The surface this binder covers is a mostly helical face of small ribosomal subunit protein bS20, from unclassified Elusimicrobiota. It is rich in arginine and lysine, with nonpolar side chains scattered among them. A 91-residue minibinder lies against it, chiefly through its third and fourth helices.

The target sequence: MAKLKTGRHTGSLKQARKSKRQQKFNRNVKFNIRVAIKTLRKAVTDKNTEAIKKALSEAVSKIDKAAKHNIFHPNASNRKKSQMMRLASGASK

The starting binder: SPRTPEEAAEELIRAIREKLRGYPEEETERLVREAEELMREMTDEDVKLALLRLGADEMEDAEPEEALELAEDIVETLKEAVRKEKEERAQ

The two are predicted to dock like this:
């Protein structure tokens, strides 16, 4: 049997702390997307064309950030952006 | 993807029930009934289709720990839409 490095406590703790920080980052990114989508829904309800355009741009930007950081698979990001564009288009006329 | 507000409503209600199976059934059905009432009150069919279509998609994609808050956000949006329509009609 090949000799393996085992019991590397310092490395395991470092990896655990990095994983925890990444989880918090991912939650914050997802939260910001939810806030942006909430803002877009409100603008759609108000039929406010300028607010819709601004909120759509912000939502797309945050969704792209999630894809860039591998929080969303590219397919999921593209689907979500299409959903945002459809929401904005259907209400803004 | 739903093409009518009725289809989108059915998809949203189904998704809410599915994602909230871990919650008390009474609470889930209260949210469902509230959503259904608001959908019946909404008159702007384009806005209704857009909001319900998005809501259904969001609920289907949601993680279990996010599902209740998301469903509540969707219902709140429907309330705001109905309130806005009633204000416009009163003017």
């Amino acid at each position: 049997m090949a000799k393996l490095k085992t019991g590397r406590h310092t490395g395991s703790l470092k990896q655990a702390r990095k994983s925890k920080r990444q989880q918090k980052f991912n939650r914050n990114v997802k939260f910001n997307i939810r806030v942006a989508i909430k803002t877009l829904r409100k603008a759609v309800t108000d039929k406010n064309t300028e607010a819709i355009k601004k909120a759509l741009s912000e939502a797309v930007s945050k969704i792209d950030k999630a894809a860039k950081h591998n929080i969303f698979h590219p397919n999921a990001s593209n689907r979500k952006k299409s959903q945002m564009m459809r929401l904005a288009s259907g209400a803004s006329k | 993807s739903p093409r009518t507000p009725e289809e989108a409503a059915e998809e949203l209600i189904r998704a809410i029930r599915e994602k909230l199976r871990g919650y008390p059934e009474e609470e889930t059905e209260r949210l469902v009934r509230e959503a259904e009432e608001l959908m019946r009150e909404m008159t702007d069919e384009d806005v209704k289709l857009a909001l319900l279509r998005l809501g259904a998609d969001e609920m289907e994609d949601a993680e279990p720990e996010e599902a209740l808050e998301l469903a509540e956000d969707i219902v709140e949006t429907l309330k705001e839409a109905v309130r806005k329509e009633k204000e416009e009609r009163a003017q």

Every structure and outcome here comes from computational prediction, with nothing measured in a laboratory. Each mutant makes one edit to the best design so far and is compared with it.

The first edit is E66Y, in binder helix 4, where the glutamate only grazes target K30 and R34. The binder's predicted affinity holds steady, and the edit is set aside. The tyrosine rests against R34 and binder E63 pairs with K30, apparently for no net benefit.

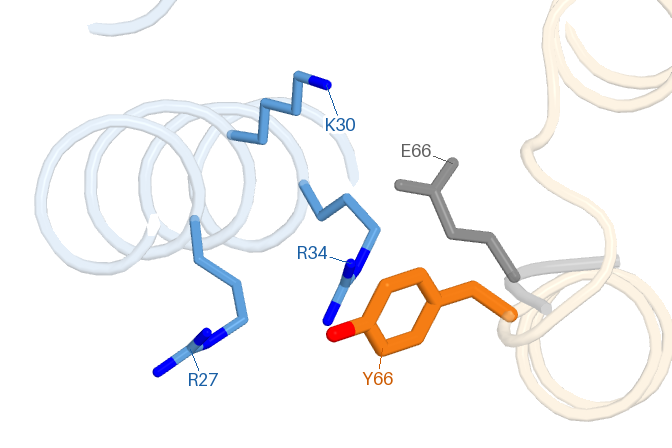
E66Y beside target K30 and R34, with the old side chain gray, the new one orange and target residues blue. Each close-up shows one of several predicted models, with close polar atoms joined by dashes; the discussion ignores those that don't recur across predictions.

E80A shortens a helix 4 glutamate that brushes target K42 and T45. With it in place, the binder is predicted to outbind the best design so far, and the edit is kept. Alanine settles against T45, while binder L54 trades target R41 and L87 for I37. Removing a long, poorly engaged side chain may let the helices seat better.

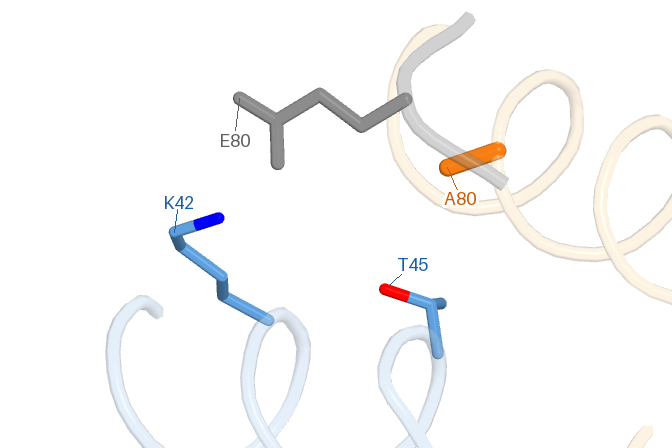
E80A with target K42 and T45.

In helix 3, E58F replaces a glutamate that lies against target I37 and forms a salt bridge with R41. The mutant is expected to engage the target far less strongly. No reliable binding arrangement emerges, plausibly because a phenyl ring cannot supply the arginine's countercharge.

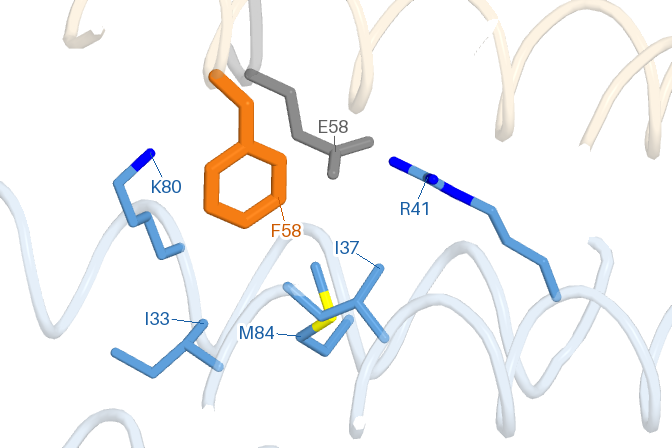
E58F with target I37, R41 and M84.

E69R reverses a helix 4 charge that pairs with target R34. Were the binder to take it on, predicted binding would be about the same, so E69 stays. The arginine finds no lasting partner, which suggests that the original salt bridge is dispensable.

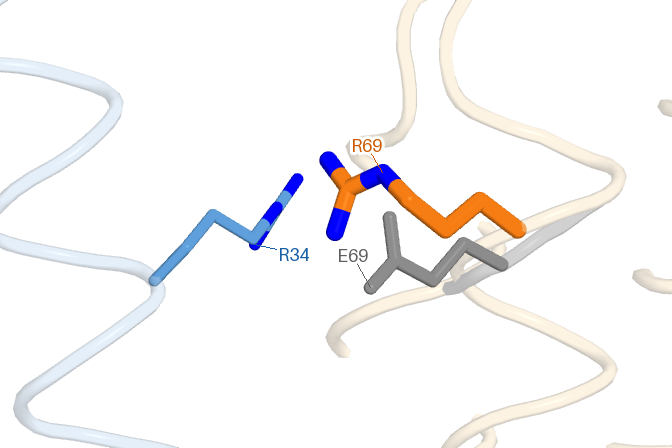
E69R with target R34.

E58A trims the helix 3 glutamate that meets target I37 and R41 to a methyl group. This greatly weakens modelled binding, leaving no dependable pose. Since a small side chain fares as poorly as a bulky one, the missing carboxylate is a likelier cause than crowding.

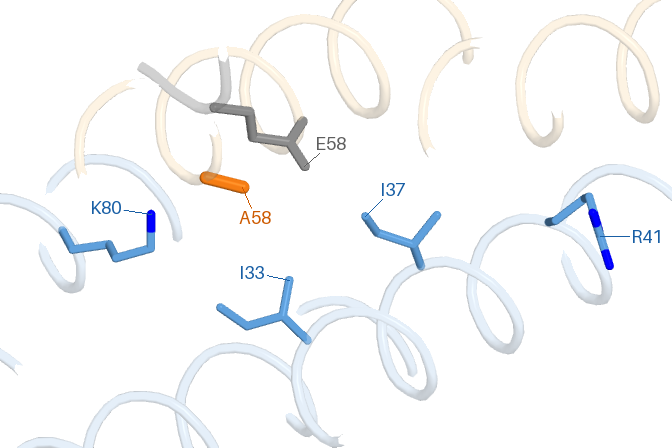
E58A with target I37 and R41.

D73E lengthens a helix 4 aspartate that leans on target K38 and pairs with its charge. Computed binding is worse than that of the best design so far. The glutamate bridges to target R34 and R41 instead, and several helix 3 contacts lapse. The placement of the charge seems to matter, as well as its sign.

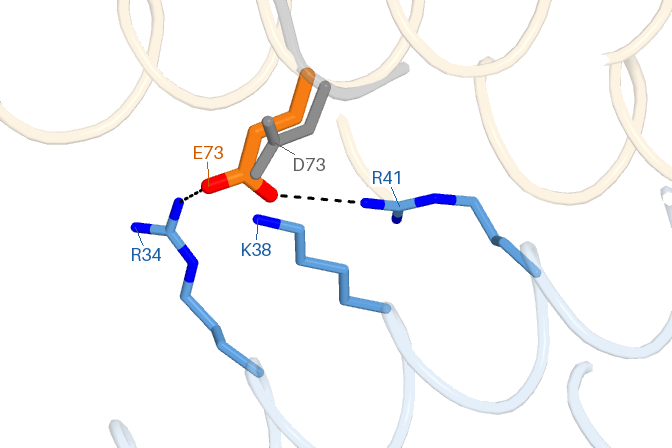
D73E with target R34, K38 and R41.

Near the end of helix 4, E88L modifies a glutamate in glancing contact with target K47. Predicted affinity rises, and the edit is carried forward with E80A. The leucine has no steady target contact, but binder V47 gains target A91, and binder D57 gains target K80 and Q83. The benefit looks indirect, and the contacts do not reveal its cause.

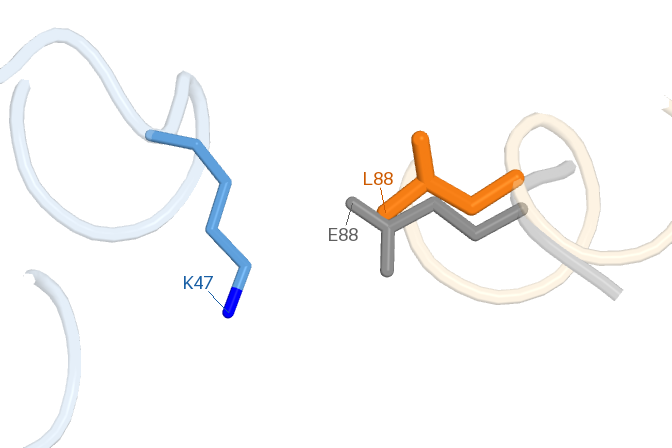
E88L with target K47.

D57N neutralizes a helix 3 aspartate that bridges to target R79 and K80 and rests on Q83. With this edit, the binder is predicted to underperform the best design so far. Asparagine hydrogen-bonds to Q83, but both salt bridges go and the binder shifts. A neutral amide is probably an inadequate partner for two basic side chains.

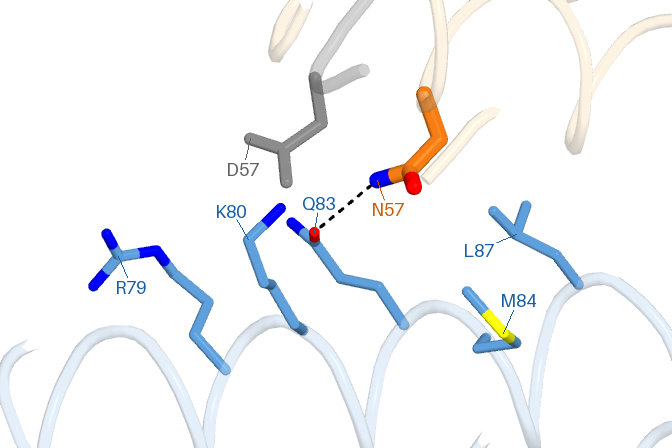
D57N with target R79, K80 and Q83.

T77Q, in helix 4, replaces a threonine that both touches and hydrogen-bonds to target R41. In the model, this mutant engages the target much less strongly. Glutamine still touches R41, but the hydrogen bond is absent and binder L54 and D57 lose their packing against target Q83. The short threonine likely holds its oxygen where a longer side chain cannot.

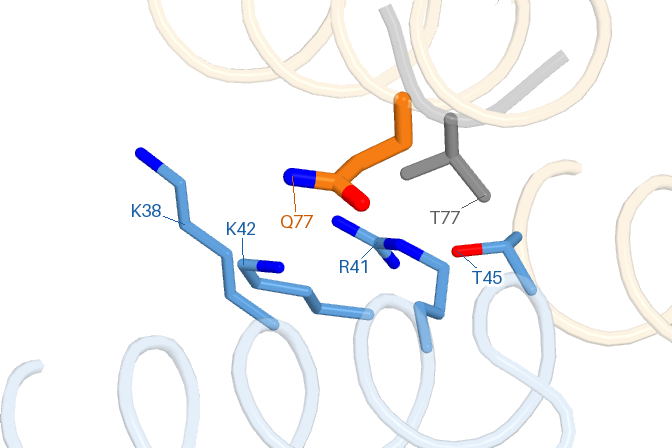
T77Q with target K38, R41 and T45.

L54I moves the branch point of a helix 3 leucine nestled against target I37, Q83 and M84. Were the binder to adopt it, the expected result would be a large loss of binding. Isoleucine keeps M84 and meets target R41, but gives up I37 and Q83. As the two residues are equal in size and similarly nonpolar, shape is the probable cause.

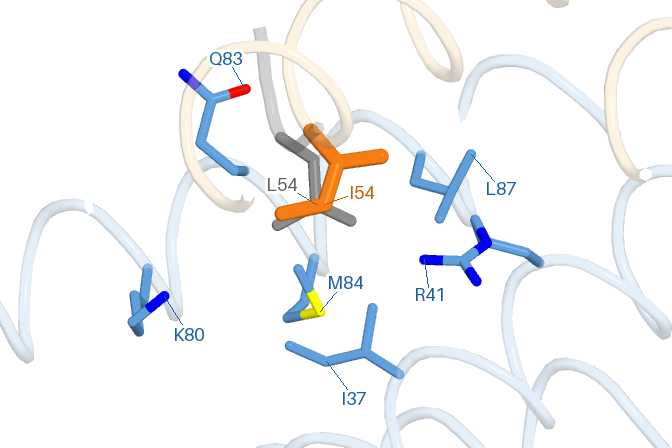
L54I with target I37, R41, Q83 and M84.

D57Y puts an aromatic ring in place of the helix 3 aspartate that meets target R79, K80 and Q83. The edit sharply weakens predicted binding. Tyrosine spreads over target K80, Q83, M84 and L87, yet makes no salt bridge. Broader contact apparently cannot repay the lost charge, and the bulk may add a cost of its own.

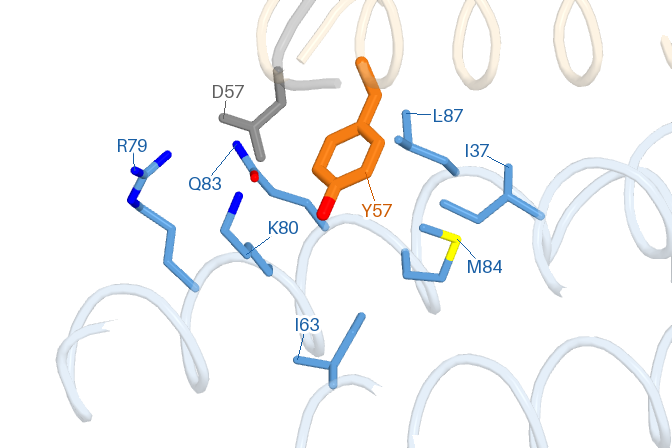
D57Y with target K80, Q83, M84 and L87.

E58D keeps the charge that helix 3 presents to target R41, beside I37, but shortens its reach by one carbon. Computed binding is far worse, with no trustworthy placement of the binder. Taken with the phenylalanine and alanine mutants, this implies that the position needs both the charge and the length of glutamate.

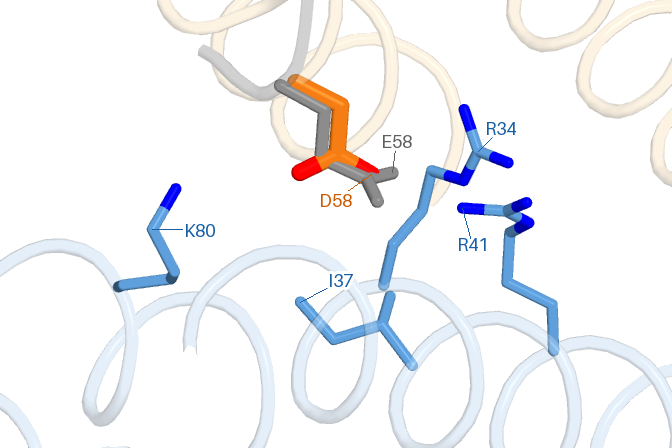
E58D laid onto the earlier design's pose, with target I37 and R41.

Through D61R, helix 3 exchanges an aspartate paired with target K80 for a basic residue. Predicted affinity falls steeply. The arginine sits close to target R79 and the binder moves, so repulsion probably compounds the loss of the salt bridge.

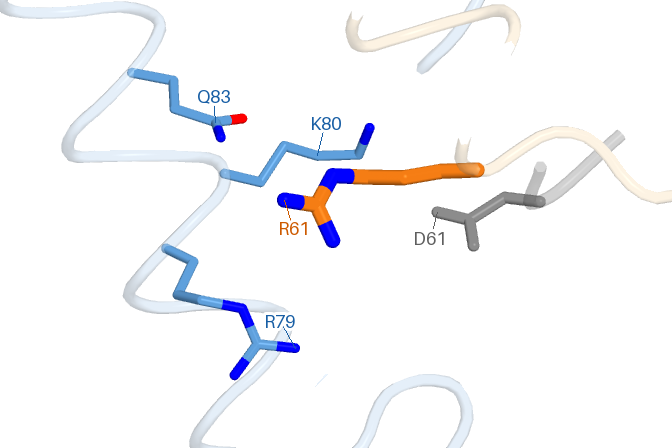
D61R with target R79, K80 and Q83.

L54F enlarges the helix 3 leucine that rests on target I37, Q83 and M84. With it, the binder is expected to outbind the best design so far, and the edit is kept. Phenylalanine retains those partners and adds target L87, while the pose shifts and binder S1 hydrogen-bonds to target R86. The flat ring seems to span this patch better than leucine, without isoleucine's branch next to the backbone.

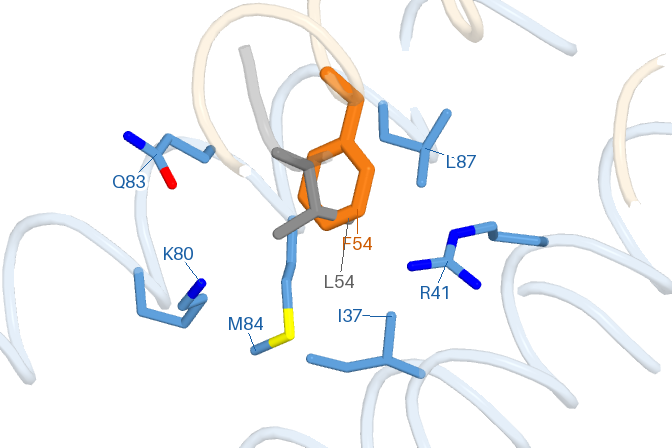
L54F with target I37, Q83, M84 and L87.

P2N alters a proline in the binder's opening loop that has no stable contact with the target. The mutant is predicted to bind about as strongly as the best design so far and is not retained. Asparagine only skims target R86, which binder S1 now hydrogen-bonds through the backbone and binder R3 approaches with a like charge. These peripheral changes may be small or may cancel.

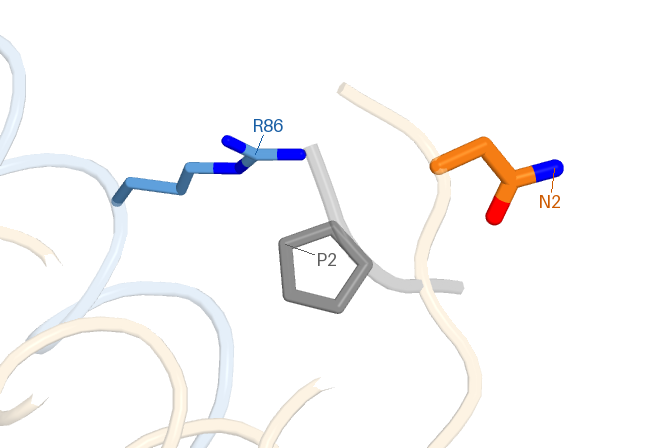
P2N with target R86, the old binder laid onto the new pose.

D61E extends the helix 3 aspartate, which now lies against target R79, pairs with its charge and hydrogen-bonds to Q83. Taking it on would bring essentially no change in modelled binding, so D61 stays. Glutamate keeps both polar links and adds a salt bridge to target K80. This site appears to care about charge while tolerating either length.

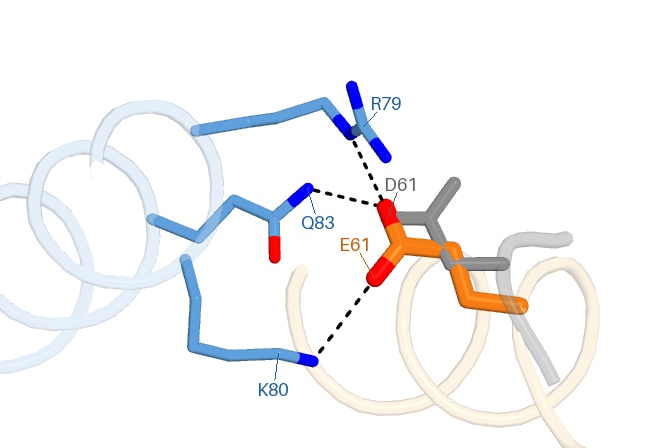
D61E with target R79, K80 and Q83.

D73M substitutes a nonpolar chain for the helix 4 aspartate, now bridging target R34 and K38. The edit severely weakens predicted binding, and no convincing complex results. Methionine presumably leaves those basic residues short of a countercharge.

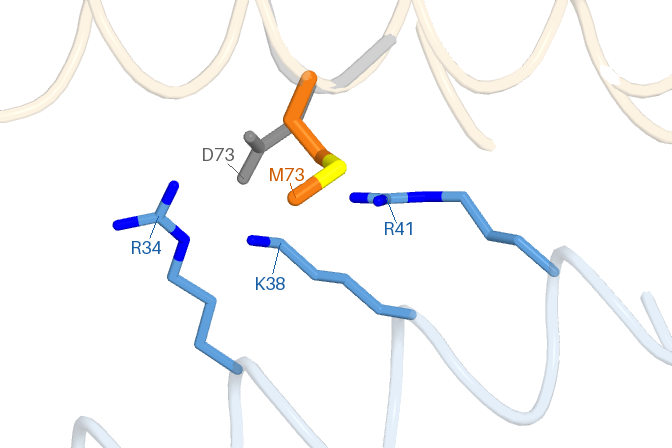
D73M laid onto the earlier design's pose, with target R34, K38 and R41.

The best design overall carries E80A, E88L and L54F. Its interface is modelled with confidence, and it is predicted to bind far better than the starting binder.

Its sequence: SPRTPEEAAEELIRAIREKLRGYPEEETERLVREAEELMREMTDEDVKLALLRFGADEMEDAEPEEALELAEDIVETLKAAVRKEKELRAQ

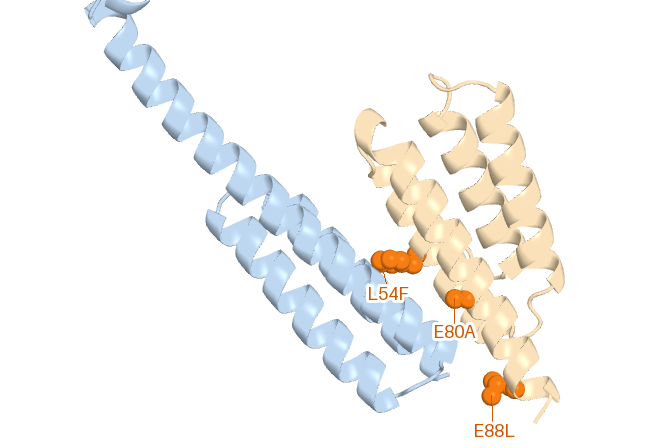
The final complex, with the target pale blue, the binder pale orange and side chains that differ from the start as orange spheres.

Against this target, the predictions favor a nonpolar anchor surrounded by well-placed acids. At binder position 54, phenylalanine covers target I37, Q83, M84 and L87; leucine serves less well and isoleucine poorly. Target R41 is best met by binder E58 and T77, and target R34 and K38 by binder D73. Binder positions 57 and 61 favor negative charge toward target R79 and K80, with aspartate at 57 and either acid at 61. Further along helix 4, alanine at 80 and leucine at 88 are preferred to loosely engaged glutamates, while binder positions 2, 66 and 69 tolerate the edits tried.

The predictions argue against removing the binder's charge at 57, 58 or 73, reversing it at 61, or lengthening T77 to glutamine. Even exchanging one acid for the other is costly at 58 and 73, where reach appears to matter along with charge.